# Designing a minibinder against a putative pterin-4-alpha-carbinolamine dehydratase

Let's begin with a histidine. It sits in a loop between a helix and a strand of our target, a putative pterin-4-alpha-carbinolamine dehydratase, where its ring offers both a flat surface and a hydrogen-bonding partner. Facing it is a 72-residue minibinder.

Here is the target: MTAQSQQKLSERKCAACSGQVEKLTAGEQLHLLDQLSEWSIENSHHLEKDYKFKNFKDALDWLNKIAEISEEENHHPDLYVGWGKVGIKIWTHKVDGLTTNDFILAAKIDQAENNKQ

And our starting binder: GRPLFLQVLAYLFRGDKSYYLVRDLDRDPDELLVFRIGEDGEFYPAFSSQPSDEELREAAEALREKAERWAR

Predicted starting complex, target first:
Amino acid sequence: MTAQSQQKLSERKCAACSGQVEKLTAGEQLHLLDQLSEWSIENSHHLEKDYKFKNFKDALDWLNKIAEISEEENHHPDLYVGWGKVGIKIWTHKVDGLTTNDFILAAKIDQAENNKQ
Amino acid sequence: GRPLFLQVLAYLFRGDKSYYLVRDLDRDPDELLVFRIGEDGEFYPAFSSQPSDEELREAAEALREKAERWAR
């Protein structure tokens, strides 16, 4: 067994979508969801999480952090920002659904959220 | 002020600045806007104002190209 097969999602790297990526089954999605904090799966299609803040500047700061992580992973979620709010939907367009990359990105975002404390 | 509800279509980073291409879902969803977050974390709306027009134009063009690629 290799070290990568036991690696936490947040420690993994998103695979390039130019190669073969597989759409996850509902069971696989639920198994990976257990490693995430407060994300939901919508219609077996995307991961979704919303954040609340005291003001617009705090929401923008968080948006910018998410964008940095997404750029580093070269995996780009649907992002929404409003006064005191950030919304995220993560999915893989190539398969019109969820892949392991989506869960890796979500876990890295969770790690960044935890490290702010 | 007034609540904004923005859909982010693309973003890019250059140095300590980040640029966002957005759609304002509350006003005119056919109008795309560019804004910048500076090194100090301050929000700067995009612009028709001088004198950084070339930097903003280059960023906006790159953002539109990314948004088209990401929508595929």

Every structure and outcome here comes from computation, with nothing measured at the bench.

The histidine is His76, and binder Tyr11 and Trp70 both meet it. In the binder's first strand, Leu6 and Val8 form backbone hydrogen bonds with target Val81 and Leu79. The binder's sheet also covers the target's helix, where binder Lys66 makes a salt bridge to Glu71. Each trial swaps binder residues in the running best and is judged against it.

## Trial 1: Tyr11→Phe, Phe13→Arg, Ser18→Ala, Tyr20→Trp

These four strand swaps are predicted to weaken binding greatly. They remove three hydroxyls that bond to target His76 and Asn64, plus a ring resting on target Ala67 and Glu68. No reliable pose emerges, so we cannot say which loss matters.

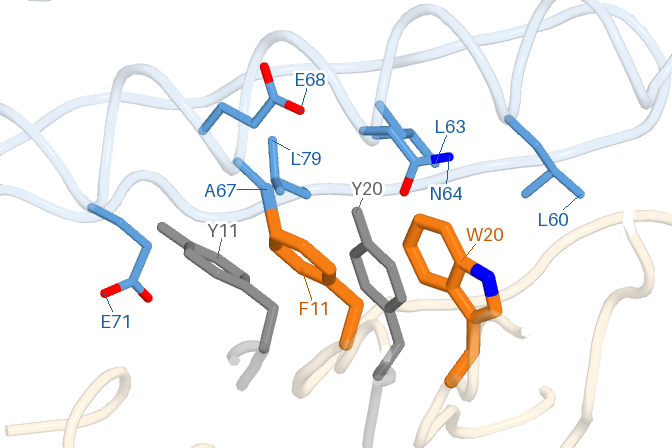
Tyr11→Phe and Tyr20→Trp near target Asn64 and Ala67, with old side chains gray, new ones orange and target residues blue. These views use one predicted model apiece and draw its polar contacts as dashes; some don't hold up in repeat predictions, and the text doesn't count them.

## Trial 2: Phe13→Lys, Lys66→Ser

This pair is computed to be unfavorable. Lys13 trades the ring's packing on target Ala67 and Glu68 for a salt bridge to Glu68. In the binder's helix, Arg69 takes over Lys66's bridge to target Glu71. Binder Tyr11 also loses target His76 and Leu79, so the new charge pairs may not repay the lost packing.

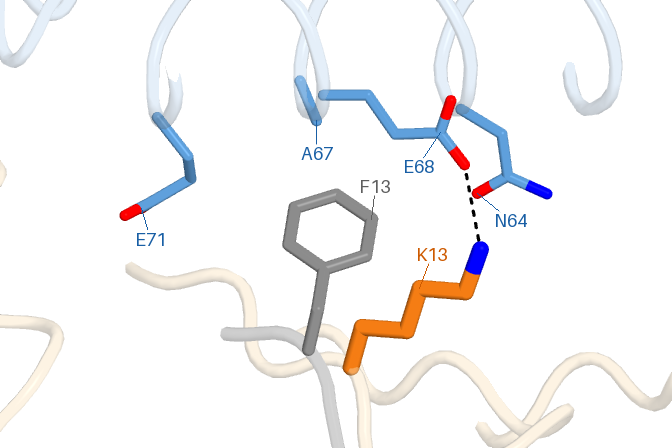
Phe13→Lys beside target Ala67, Glu68 and Glu71.

## Trial 3: Leu4→Asn, Leu6→Lys, Tyr11→Trp, Leu25→Ala

Predicted binding stays about the same, and we keep the starting design. Trp11 spreads onto target Ser70, Glu71 and Pro77, hydrogen-bonding to Glu71 instead of His76. Lys6 keeps the backbone bond to target Val81 but loses the packing, and binder Lys66 loses its salt bridge. Gains and losses may cancel.

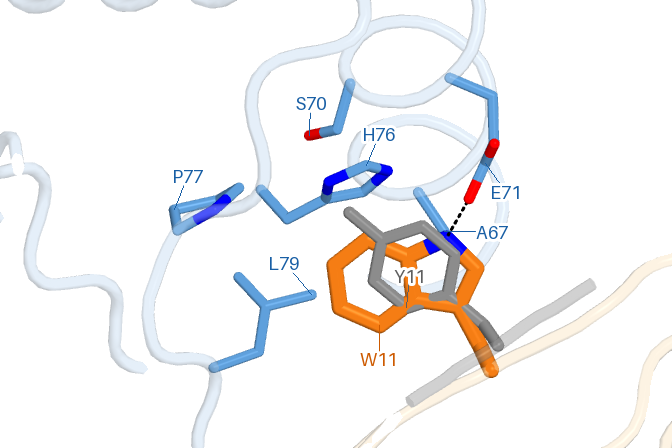
Tyr11→Trp among target Glu71, His76 and Pro77.

## Trial 4: Gly1→His, Pro3→Leu, Val8→Leu, Ser18→Pro

By the model, this variant is far less likely to bind. It cannot be placed with confidence, so we can only infer why. Leucine may crowd the spot where Val8 meets target Leu63 and Leu79, while proline removes Ser18's bond to target Asn64 and could distort the second strand.

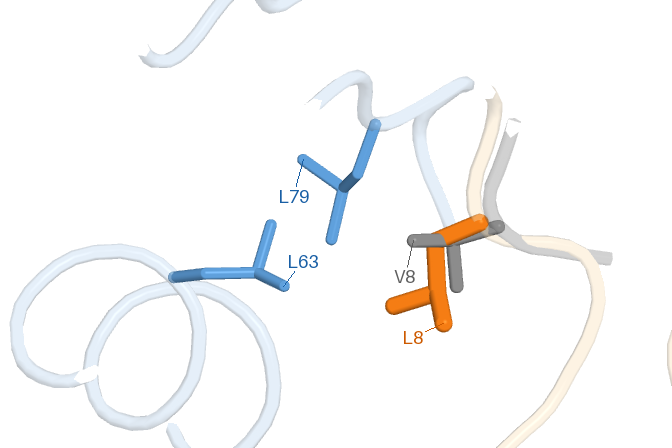
Val8→Leu next to target Leu63 and Leu79.

## Trial 5: Tyr11→Phe, Tyr20→Trp, Leu33→Ile, Phe35→Tyr

Here the predicted effect is negative. Phe11 and Trp20 still lie against the target, but without the hydrogen bonds to its His76 and Asn64. On the third strand, Tyr35 loses the old contact with target Leu60, and binder Val8 leaves target Leu63. Any of these losses could contribute.

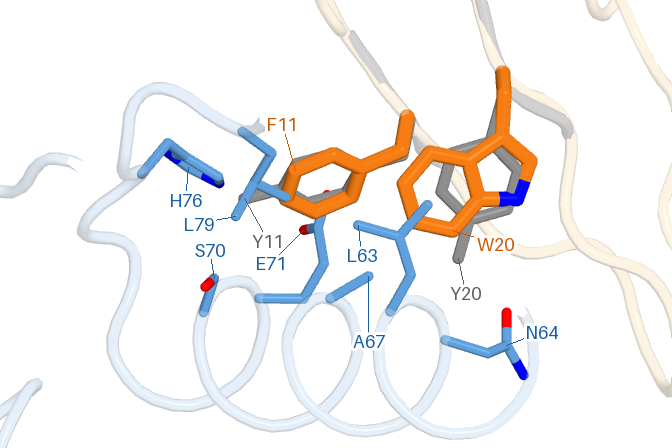
Tyr11→Phe and Tyr20→Trp with target Asn64, Ala67 and His76.

## Trial 6: Phe13→Ile, Lys66→Arg

These swaps are expected to reduce affinity. Arg66 preserves the salt bridge to target Glu71, whereas Ile13 loses the ring's hold on target Ala67 and Glu68. A shorter, branched side chain may simply lack the reach.

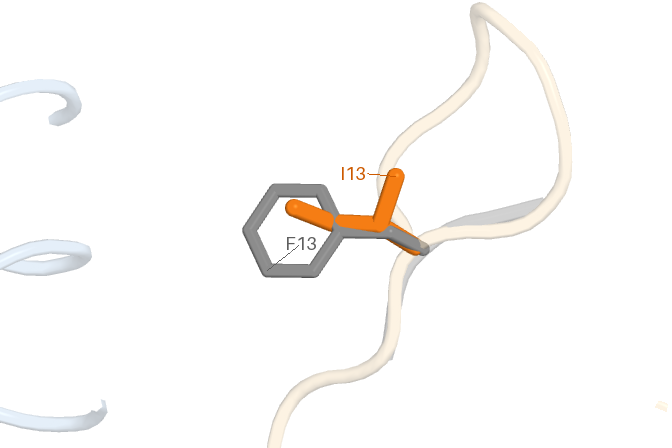
Phe13→Ile, with the old binder laid onto the new pose.

## Trial 7: Leu6→Met, Val8→Tyr

The two are computed to be strongly unfavorable. Both keep their backbone bonds, and they even add contacts, Met6 with target Phe56 and Tyr8 with target Ala67. But the binder shifts, and its Tyr11 loses target Ala67 and His76. The bulky ring at position 8 may be displacing it.

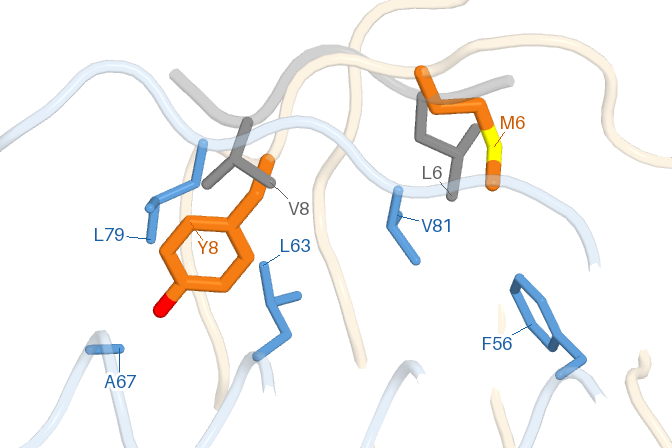
Leu6→Met and Val8→Tyr against target Phe56, Ala67, Leu79 and Val81.

## Trial 8: Tyr11→Asn, Ala71→Thr

The predicted effect is roughly neutral, so neither swap stays. Asn11 gives up the site around target His76 and bonds to target Asn64, where binder Phe13 also moves. Binder Trp70 gains a hydrogen bond to target Glu71. These new contacts perhaps compensate for the missing ring.

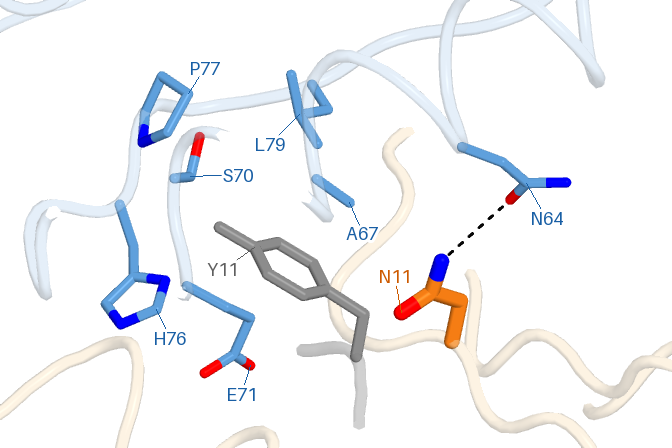
Tyr11→Asn with target Asn64 and His76.

## Trial 9: Glu42→Tyr, Arg72→Gln

Expected affinity hardly moves, and the starting design remains the running best. Glu42 only grazes target Lys57, and Tyr42 finds no stable partner. Position 72 brushes target His93 either way. Both positions seem peripheral.

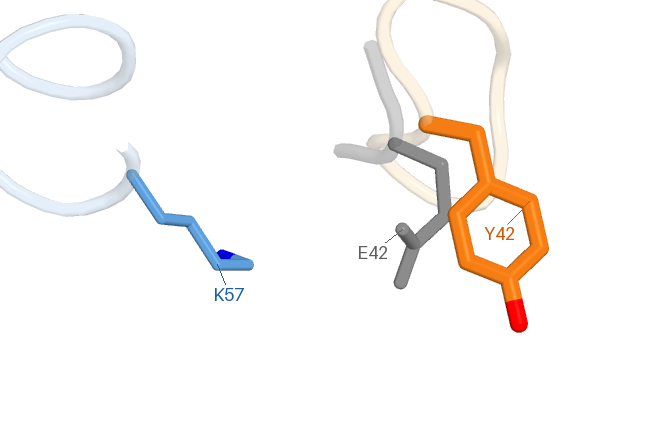
Glu42→Tyr near target Lys57.

## Trial 10: Phe43→Tyr, Ala62→Glu

This pair is predicted to strengthen binding, and we carry both forward. On the fourth strand, Tyr43 keeps the contact with target Leu60 and adds target Phe56. Binder position 62 has no lasting contact before or after. Wider coverage of that hydrophobic patch is a plausible cause, though neither swap is tested alone.

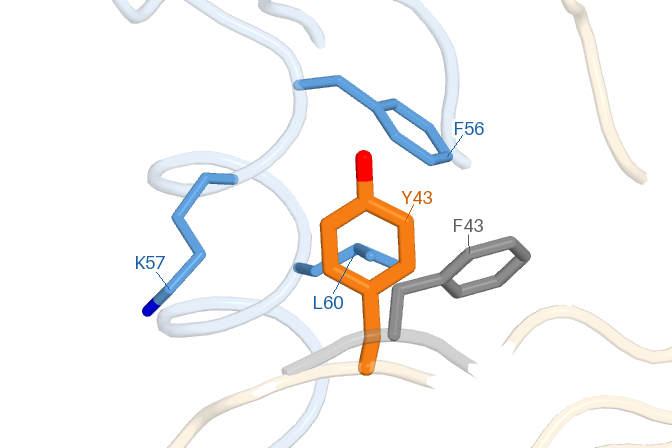
Phe43→Tyr beside target Phe56 and Leu60.

## Trial 11: Leu6→Pro, Lys66→Ala

These swaps are expected to reduce affinity sharply. Pro6 loses both the packing and the backbone bond with target Val81. The binder docks differently, with Ala66 against target Tyr80 and the salt bridge gone. Proline has no amide hydrogen and fits strands poorly, so it probably breaks the pairing.

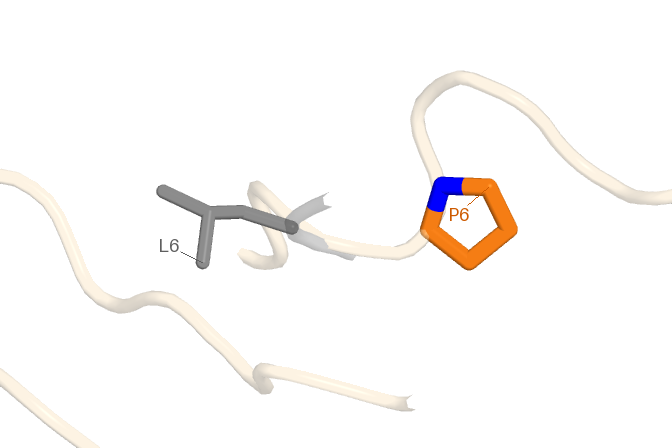
Leu6→Pro, with the old binder superimposed on the new pose.

## Trial 12: Tyr20→Gln, Ile37→Phe

The model makes this design less likely to bind. Tyr20 and Ile37 together cover target Leu60, Leu63, Asn64 and Ala67. Neither replacement holds a contact, and the binder adopts another pose. Glutamine may be too polar for this surface, or phenylalanine too large for position 37.

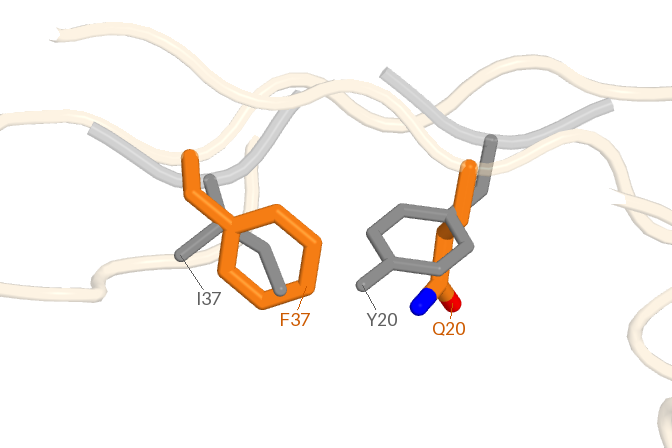
Tyr20→Gln and Ile37→Phe, with the old binder overlaid on the new pose.

## Trial 13: Tyr20→Phe, Pro45→Met

The predicted effect is positive, and both swaps join the running best. Phe20 still covers target Leu63, Asn64 and Ala67, so the lost hydrogen bond to Asn64 looks dispensable. Met45 makes no steady contact, but removing a proline might help the fourth strand. The contacts alone don't explain the gain.

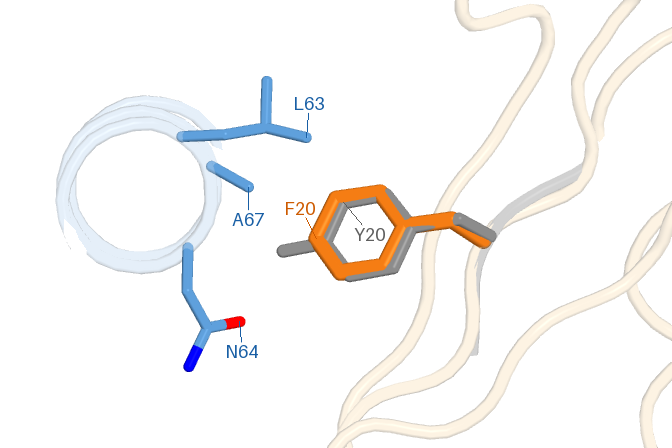
Tyr20→Phe over target Leu63, Asn64 and Ala67.

## Trial 14: Leu4→Arg, Leu6→Ala, Tyr11→Arg, Phe20→Tyr

Together these are predicted to weaken binding. In the running best, both leucines touch target Phe56, which their replacements do not, and Ala6 keeps only its backbone bond. As the pose shifts, Arg11 and Tyr20 both bond to target Asn64, while binder Phe13 leaves target Ala67 and Glu68. Polar contacts seem a poor exchange for so much packing.

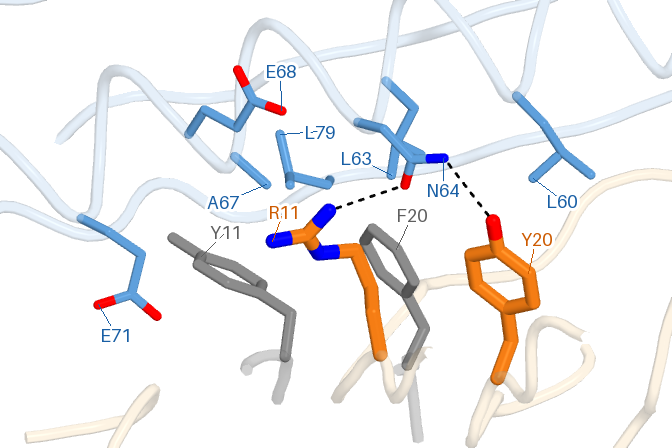
Tyr11→Arg and Phe20→Tyr around target Leu60, Asn64 and Ala67.

## Trial 15: Phe13→Tyr, Lys66→Tyr

This combination is computed to be highly unfavorable. Where Phe13 rests on target Ala67, Glu68 and Glu71, Tyr13 merely skims Glu68, and Tyr66 forfeits the salt bridge. Trial 3 loses that bridge without a net penalty, which casts suspicion on the added hydroxyl at position 13.

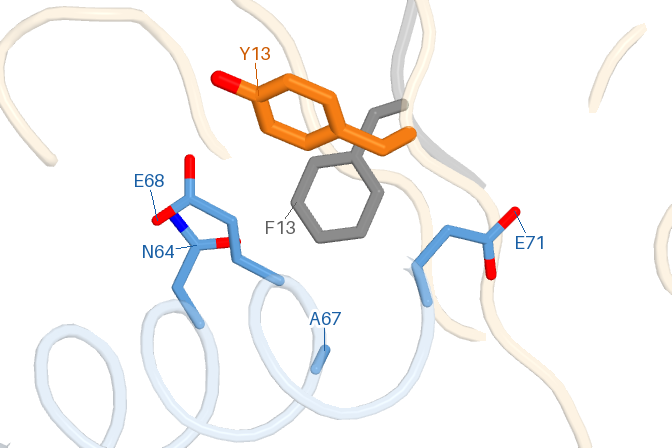
Phe13→Tyr by target Ala67, Glu68 and Glu71.

## Trial 16: Leu4→Phe, Phe5→Leu, Phe20→Tyr, Leu25→Arg

By the model, this variant is about as likely to bind, and we leave it behind. Tyr20 restores the hydrogen bond to target Asn64. In the binder's loops, Phe4 lies against target Trp83 but loses the backbone bond to it, Leu5 keeps target Tyr80, and Arg25 nearly lets that ring go. The exchanges appear to balance.

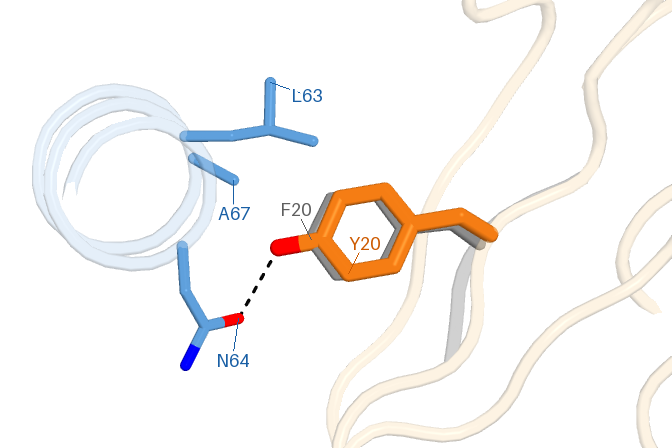
Phe20→Tyr facing target Leu63, Asn64 and Ala67.

## Trial 17: Leu4→Ala, Phe35→Met, Glu39→Pro, Ala46→Ser

These four are expected to enhance affinity, and we keep them all. Ala4 gives up target Phe56 and the backbone bond to target Trp83, Met35 retains target Leu60, and Pro39 and Ser46 have no steady partners. Elsewhere, binder Phe5 gains target Val81, and binder Ile37 moves from target Asn64 to Leu60. The sheet may sit more comfortably, but no single swap can take the credit.

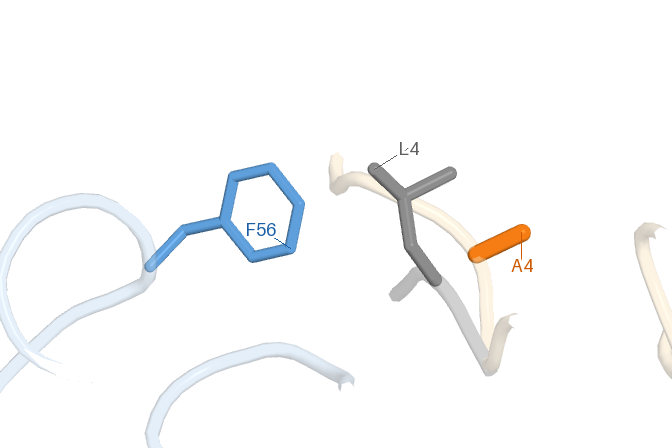
Leu4→Ala near target Phe56.

## Trial 18: Tyr11→Thr, Ile37→His

The predicted effect of this pair is negative, so the running best stands. Of Tyr11's broad footprint, Thr11 keeps only target Ala67. His37 touches target Asn64 instead of Leu60, and binder Tyr43 loses target Phe56. New hydrogen bonds from binder Gly41 and Tyr43 apparently fail to replace that packing.

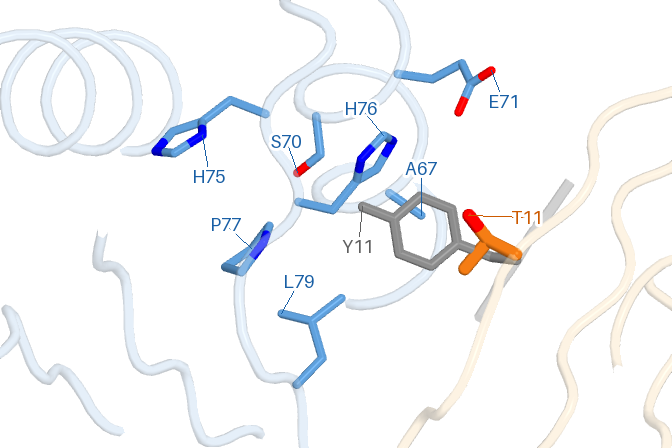
Tyr11→Thr with target Ala67, His76 and Leu79.

## What this target wants from a binder

Our overall best comes from trial 17 and is predicted to bind far better than the start, with a confidently modelled interface. It carries Leu4→Ala, Tyr20→Phe, Phe35→Met, Glu39→Pro, Phe43→Tyr, Pro45→Met, Ala46→Ser and Ala62→Glu.

Here is its sequence: GRPAFLQVLAYLFRGDKSYFLVRDLDRDPDELLVMRIGPDGEYYMSFSSQPSDEELREAAEELREKAERWAR

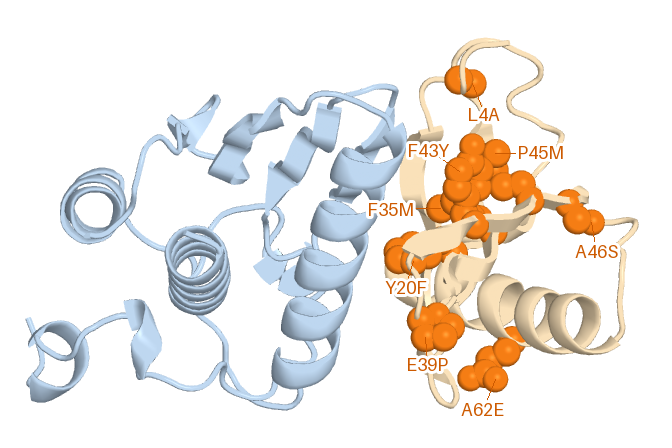
The final complex, with the target pale blue, the binder pale orange and the changed side chains as orange spheres.

So what do we take away? Because the swaps always come in groups, each preference is an inference. First, the predictions favor a binder strand paired with target Leu79 and Val81, with leucine at position 6, compact valine at 8, and a hydrophobic residue at 5 against target Tyr80.

Second, they favor covering the target's helix with rings: phenylalanine at binder positions 13 and 20, and tyrosine at 43, which joins binder Met35 and Ile37 around target Leu60.

Third, back at our histidine, the best design keeps Tyr11 and Trp70 on target His76, with Lys66 bridging to target Glu71. There is some latitude here, since variants with tryptophan or asparagine at 11 hold level.

The predictions disfavor designs with proline at 6 or 18, extra bulk at 8, any tested replacement for Phe13 or Ile37, or tryptophan or glutamine at 20. Above all, they favor preserving the packing over trading it for new hydrogen bonds and salt bridges.